Mutations in a minibinder designed against Rpp30

The target was ribonuclease P protein Rpp30 from Sulfolobaceae.

Target sequence: MLIETCILNSALFNYLKKVGYDYFLSEDHLMGHRRISIEAKNSKSIVNFLKSNPKSLVFVKPLSVDALKYSIIDDKISGVILSIENIHIFKKTMLNLIREYEKPVEIQLRHLNSFVLRKFIIWSYKWISVPLISSCASSLGEIWPPLSKINLLVIHGADEEEAIDWIYFSPQRLISKYEHS

Starting binder sequence: GLTRGEQDGKVAELLKELRAALKDAIALLKDPDASDASILAAVARFLQKLDNLNDFEDDNDYDDDDDFNEIVDIFDDLDKLLNPFIRRFLFR

Predicted starting complex, target first:
């Protein structure tokens, strides 16, 4: 089962099926299974958001060490979003915590940055046990077919076997842990 | 162990090597006659220089905001040419 873990426009579902995805998480709440992303400067804003009891898989883009730490520890958070804006807070202590809690970490190819991608690959060998590489597409041209994601990872230094595992199986680990609670 | 002054000097050396590898990769990305294989090999060499820098910083718990910002700028320059190449290479 191939899963696209982030789509901004669920009208893309026909093309997602055509390129081989069987399942997708969308943020537009119109079709597919639901995810929601929040940016958080502190843990208080995450706690306040969670009071609404969202019926979606919750992803947090933390903008401080406090928000990052909370997002790793709280099992109501399905994953943390890594980007160029917050990569500086992912120090060894936080990486060890991600490994301890097996918290999924997502990069979004809509915002592809080769520095972030290379660090993500390196960290996925040692600290990130559930690496997620999502398109987060809003248009057809932003969709990454599964083979294209694998080849992108290999170009950035991943072993092909590991890239295959991350694209085919890490999304299943996310769904198994957080969607069927 | 290395003093902070010695660490700063080694990081500057590794950043210089990274910039040299950047220039090589950019030159090939701009060359209409460069083969895909030569471009990918230059990218692999650039990534190896980044790995050398990352390994040194991790081994020494080295953390410097100016050097971090310089690395981000290096990658911004690379990505302007590399991202279109990757799109053409992977989606043709």

All structures and effects on binding came from computational prediction, and should be read as plausible estimates rather than measurements.

The first step, F75L in binder helix 3, gave a far poorer predicted binder than the starting design. F75 had rested against target S114 and F115, whereas the leucine variant could not be placed on the target with confidence. Leucine probably lacked the reach and flat surface that the aromatic ring supplied. The starting design remained the parent, the best design so far and the basis for the next mutation.

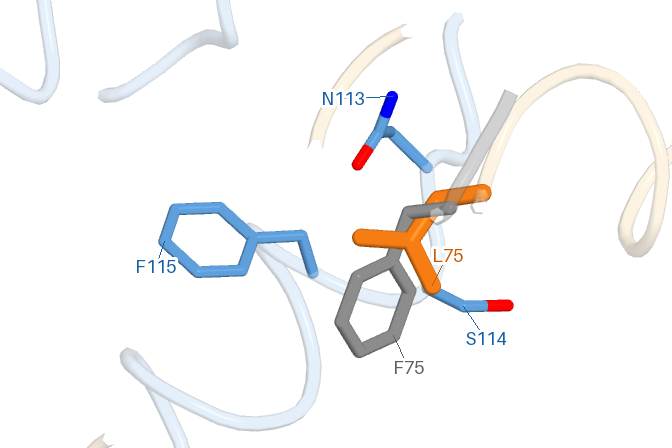
Binder mutation F75L with target N113, S114 and F115, showing the old side chain in gray, the new one in orange and target residues in blue. Dashes in these pictures mark polar contacts in a single prediction; the description keeps to bonds found in a majority of the models.

Step 2 introduced F89Y near the end of helix 3 and produced a better predicted binder. Both rings lay against target I155, so the contacts did not explain the gain, although a hydroxyl may suit a partly exposed position. F89Y was carried forward.

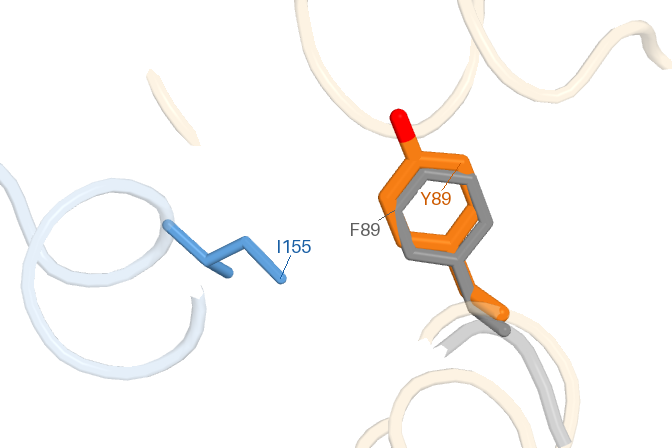
Binder mutation F89Y beside target I155.

With L82H in helix 3, step 3 yielded a poorer predicted binder, and the parent was kept. Histidine, like leucine, only grazed target S114 and H156. Farther along the helix, binder Y89 and L90 lost contact with target I155, while L90 gained contact with target W144. The more polar side chain may have altered how this end of the helix settled.

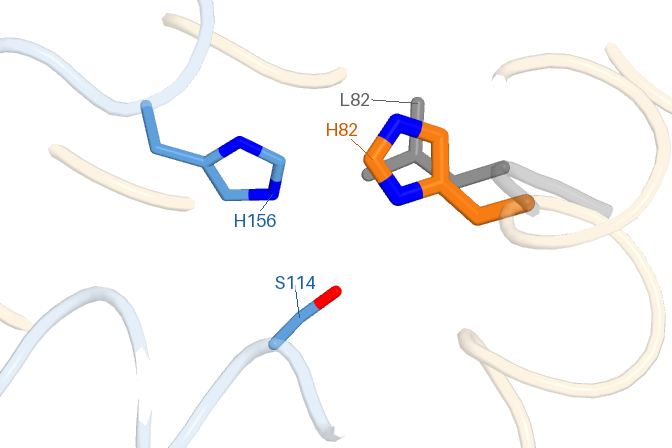
Binder mutation L82H near target S114 and H156.

In step 4, D58K in helix 2 made a far poorer predicted binder. The aspartate had formed a salt bridge with target K92, but the lysine merely brushed target W123. Reversing the charge presumably replaced an attraction to K92 with repulsion, and D58 was retained.

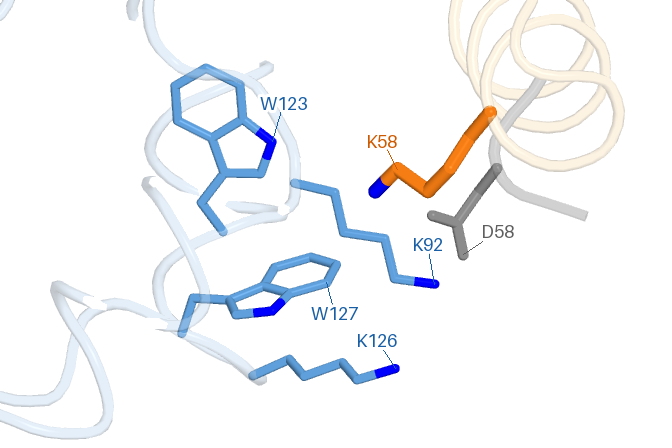
Binder mutation D58K with target K92, W123, K126 and W127.

A better predicted binder came from step 5, L90A in helix 3. The leucine had leaned on target N151, L152 and I155. Alanine gave up that packing and instead made backbone hydrogen bonds to target S148 and N151, while binder I86 gained contact with target W144. The smaller side chain probably let the helix end approach more closely. This variant, carrying F89Y and L90A, became the parent.

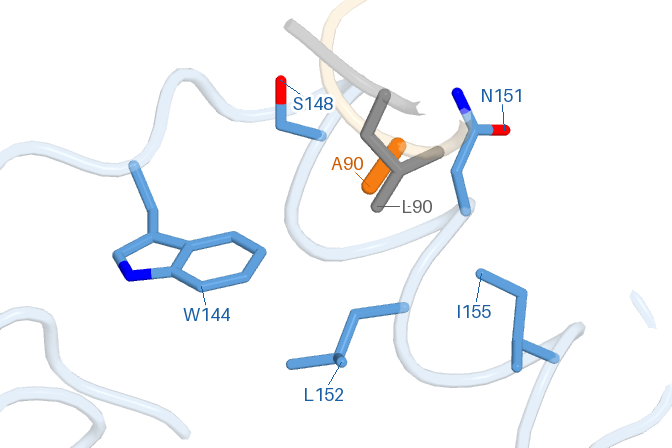
Binder mutation L90A with target W144, S148, N151, L152 and I155.

Step 6 changed the same position with A90M, and the result was a far poorer predicted binder. Methionine touched target S148, N151, L152 and I155, but the backbone hydrogen bonds disappeared. Together with the leucine result, this suggested that close backbone approach mattered more here than added hydrophobic surface. A90 stayed.

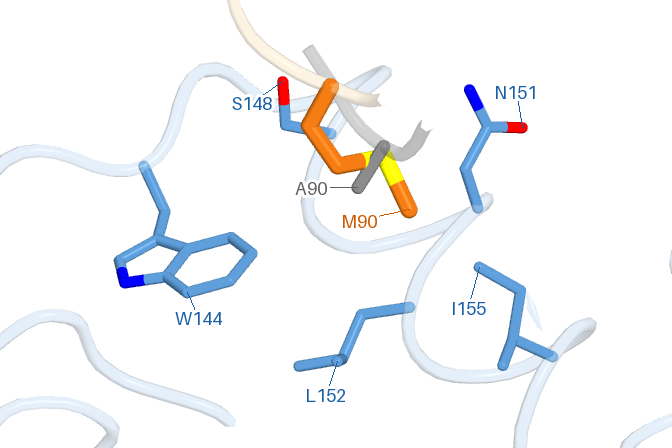
Binder mutation A90M with target W144, S148, N151, L152 and I155.

D66E in helix 3, tested in step 7, left predicted binding about the same and was not adopted. The mutation preserved the charge, and neither side chain made steady contact with the target.

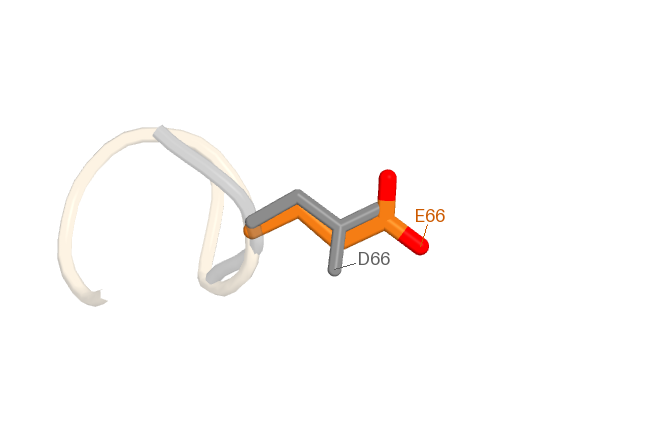
Binder mutation D66E, with no target residue close enough to be drawn.

Step 8, F91V at the end of helix 3, turned the parent into a far poorer predicted binder and was discarded. The phenylalanine had nestled against target W144, P145 and S148, whereas valine made no lasting contact. Binder A90 also lost its hydrogen bond to target N151, although binder F68 gained contact with target H88. Aromatic rings pack well with tryptophan and proline, so F91 probably anchored the helix end.

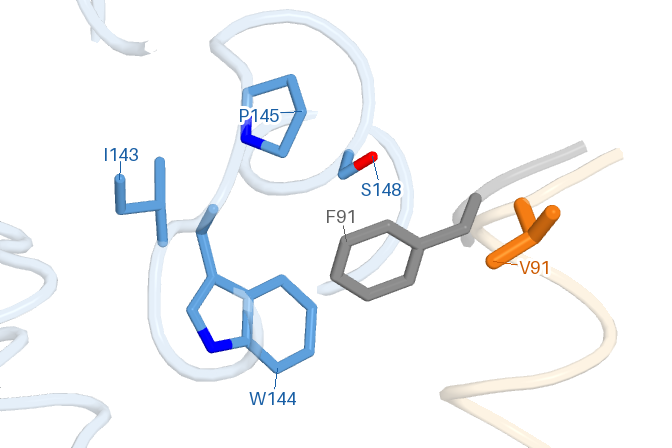
Binder mutation F91V with target I143, W144, P145 and S148.

After D51K in helix 2, step 9 gave a comparable predicted binder, and the parent stood. A salt bridge with target R118 gave way to packing against target I122. Binder L47 and D58 gained backbone hydrogen bonds to target R118 and K92, respectively, and binder N54 reached I122. Meanwhile, binder V72 lost contact with target I84, and binder I86 with target W144 and L152. These changes may have offset one another, leaving the salt bridge dispensable.

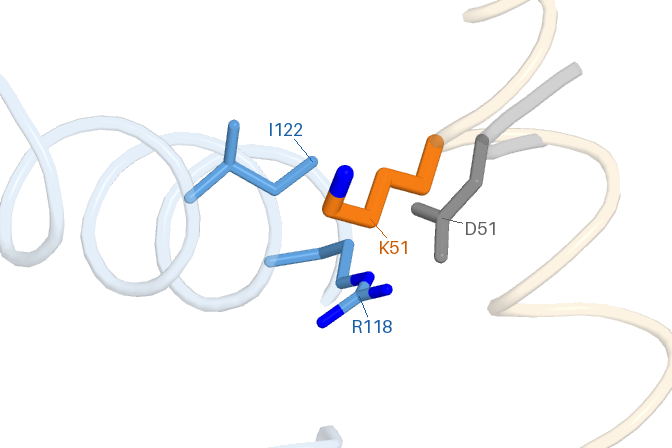
Binder mutation D51K beside target R118 and I122.

Step 10 tested F75Y in helix 3, which proved a far poorer predicted binder and was dropped. Tyrosine met target S114 and F115 just as phenylalanine had, so the contacts offered no explanation. One possibility was that its hydroxyl became buried without a hydrogen-bonding partner.

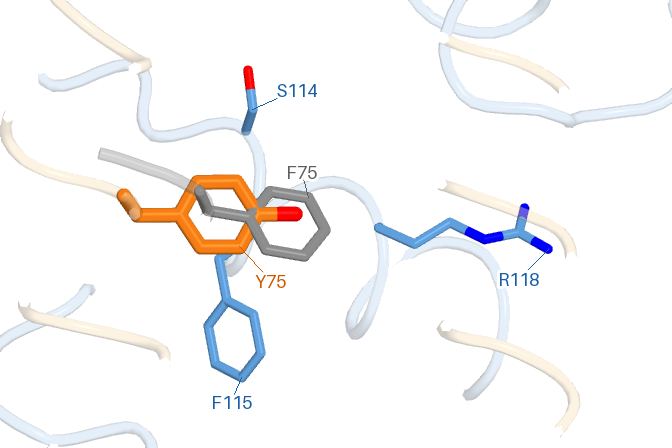
Binder mutation F75Y with target S114, F115 and R118.

F75W, in step 11, also gave a far poorer predicted binder. Tryptophan kept the contacts with target S114 and F115 and extended to R118, but binder L50, V72 and I86 lost their contacts with target R118, I84 and W144, respectively. The larger ring may have wedged the surfaces apart. With leucine, tyrosine and tryptophan all disfavored, the site appeared closely matched to phenylalanine, which was kept.

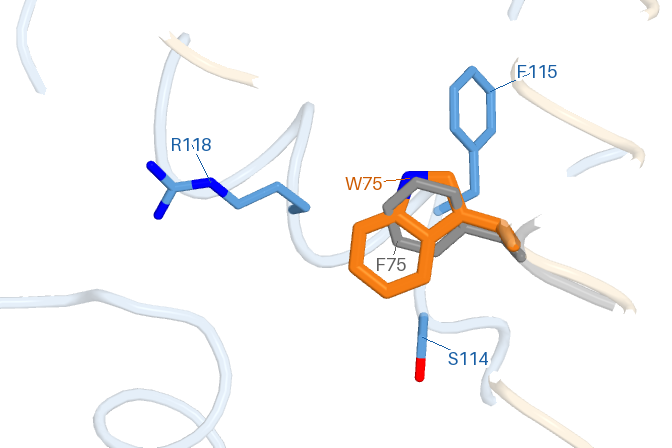
Binder mutation F75W with target S114, F115 and R118.

In step 12, Q7L in helix 1 made neither a clearly better nor a poorer predicted binder, and was not carried forward. Neither residue engaged the target steadily. Binder N54 lost its hydrogen bond to target K119, and binder L50 and I86 parted from target R118 and W144, respectively, apparently at little cost.

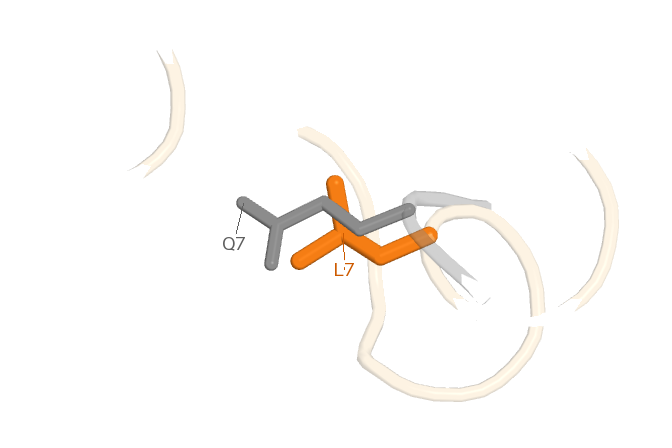
Binder mutation Q7L, with no target residue near enough to show.

Step 13, V72I in helix 3, produced a predicted binder on a par with the parent, which was retained. Both side chains sat against target I84 and F115, and the extra carbon seemed to be accommodated without benefit.

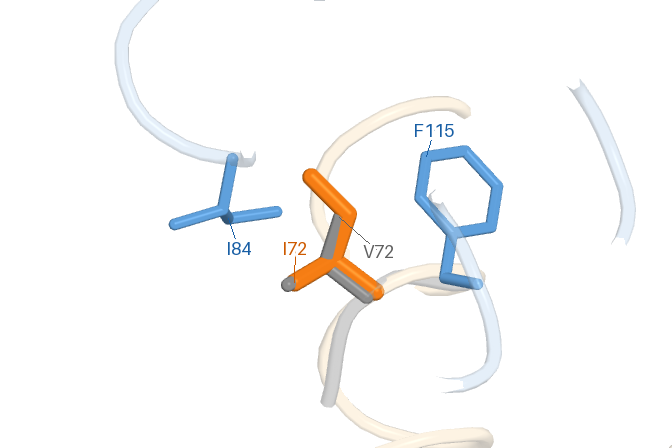
Binder mutation V72I beside target I84 and F115.

Step 14 introduced L50F in helix 2 and gave a far better predicted binder. Leucine had contacted only target R118, whereas phenylalanine spread across F115, R118, K119 and I122. Target K92 also gained a backbone hydrogen bond with binder D58 and a salt bridge with binder D61. The ring probably filled a hollow lined by hydrophobic residues and the aliphatic stems of the arginine and lysine. L50F joined F89Y and L90A in the new parent.

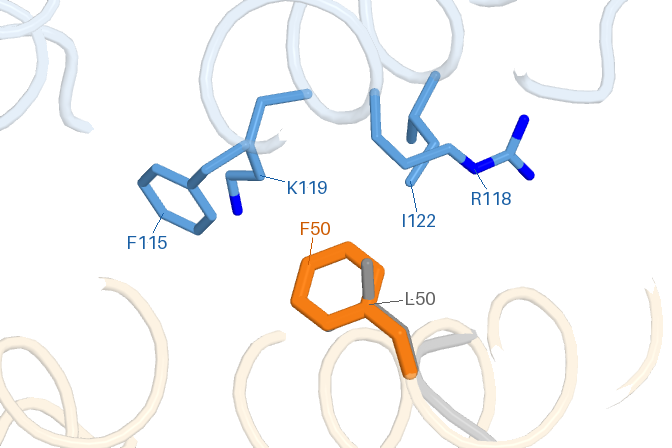
Binder mutation L50F with target F115, R118, K119 and I122.

V72A in helix 3 left predicted binding essentially unchanged in step 15 and was not kept. Alanine still touched target F115 but no longer reached I84. Since isoleucine had also been neutral, side-chain size seemed to matter little over this range.

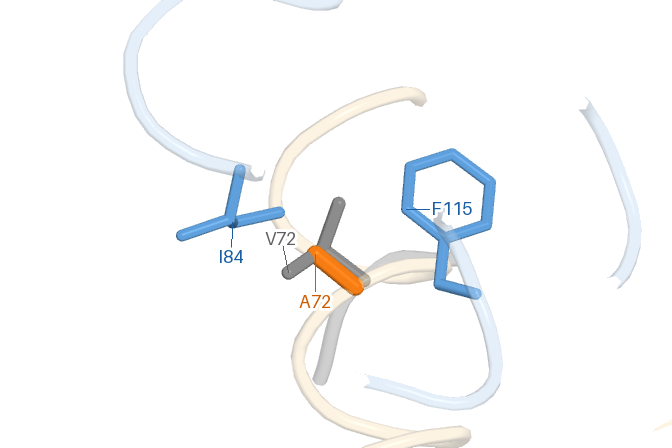
Binder mutation V72A beside target I84 and F115.

In step 16, D63N in the loop between helices 2 and 3 yielded a similar predicted binder, leaving the parent in place. The salt bridge with target K91 became a hydrogen bond, suggesting that a neutral polar partner was sufficient.

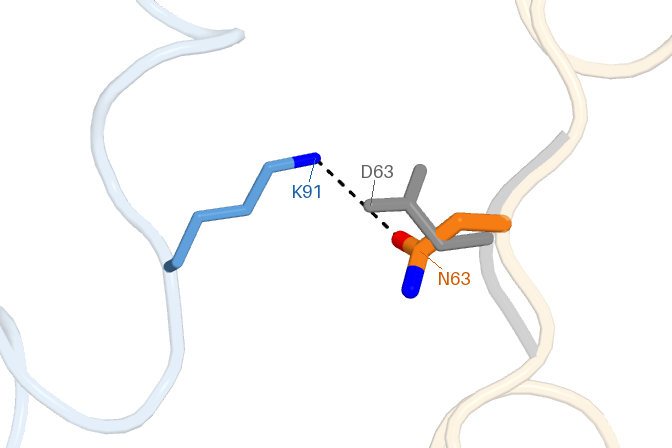
Binder mutation D63N beside target K91.

Step 17, L82F in helix 3, gave a predicted binder about equal to the parent and was not adopted. Where leucine had only skimmed target S114 and H156, phenylalanine settled against I155 and H156. Binder L40 gained contact with target I155, but binder I86 lost target W144 and L152, so packing was apparently traded between sites.

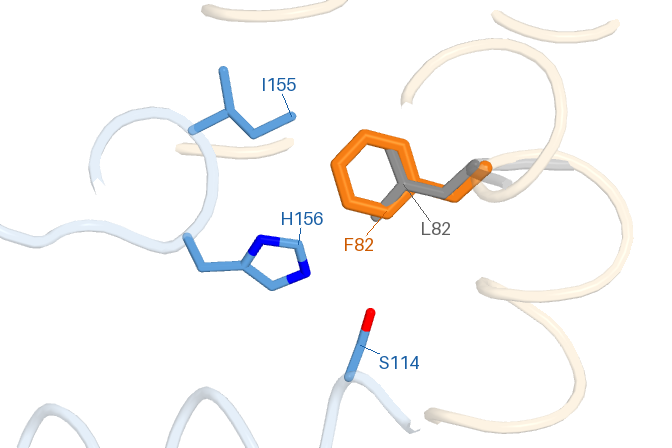
Binder mutation L82F with target S114, I155 and H156.

The best design overall came from step 14 and carried L50F, F89Y and L90A. It was a far better predicted binder than the starting design, with a confidently modelled interface.

Final binder sequence: GLTRGEQDGKVAELLKELRAALKDAIALLKDPDASDASILAAVARFLQKFDNLNDFEDDNDYDDDDDFNEIVDIFDDLDKLLNPFIRRYAFR

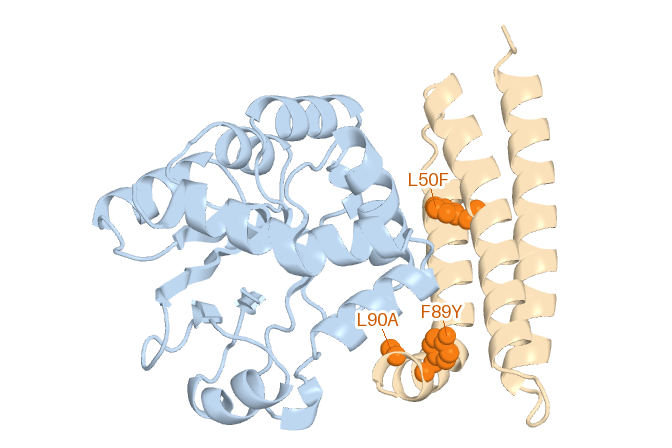
The whole final complex, with the target in pale blue, the binder in pale orange and the side chains that differ from the start as orange spheres.

Taken together, the predictions favored an interface built from binder helices 2 and 3, with phenylalanine at positions 50, 75 and 91. F50 and F75 covered the target surface around F115 and R118, and F91 lay against target W144 and P145. They also favored a small residue at binder position 90, where the backbone could bond to target S148 and N151, tyrosine over phenylalanine at 89, and aspartate over lysine at 58, facing target K92. Other contacts, including those of binder F68 and I71 with target F115 and binder D79 with target S114, were not tested by mutation.

Binder positions 51, 63 and 72 tolerated the substitutions tried, as did 7 and 66 away from the interface, and position 82 accepted either leucine or phenylalanine. The predictions argued against a smaller, larger or more polar replacement for binder F75, a long side chain at 90, a short one at 91, histidine at 82 and a positive charge at 58.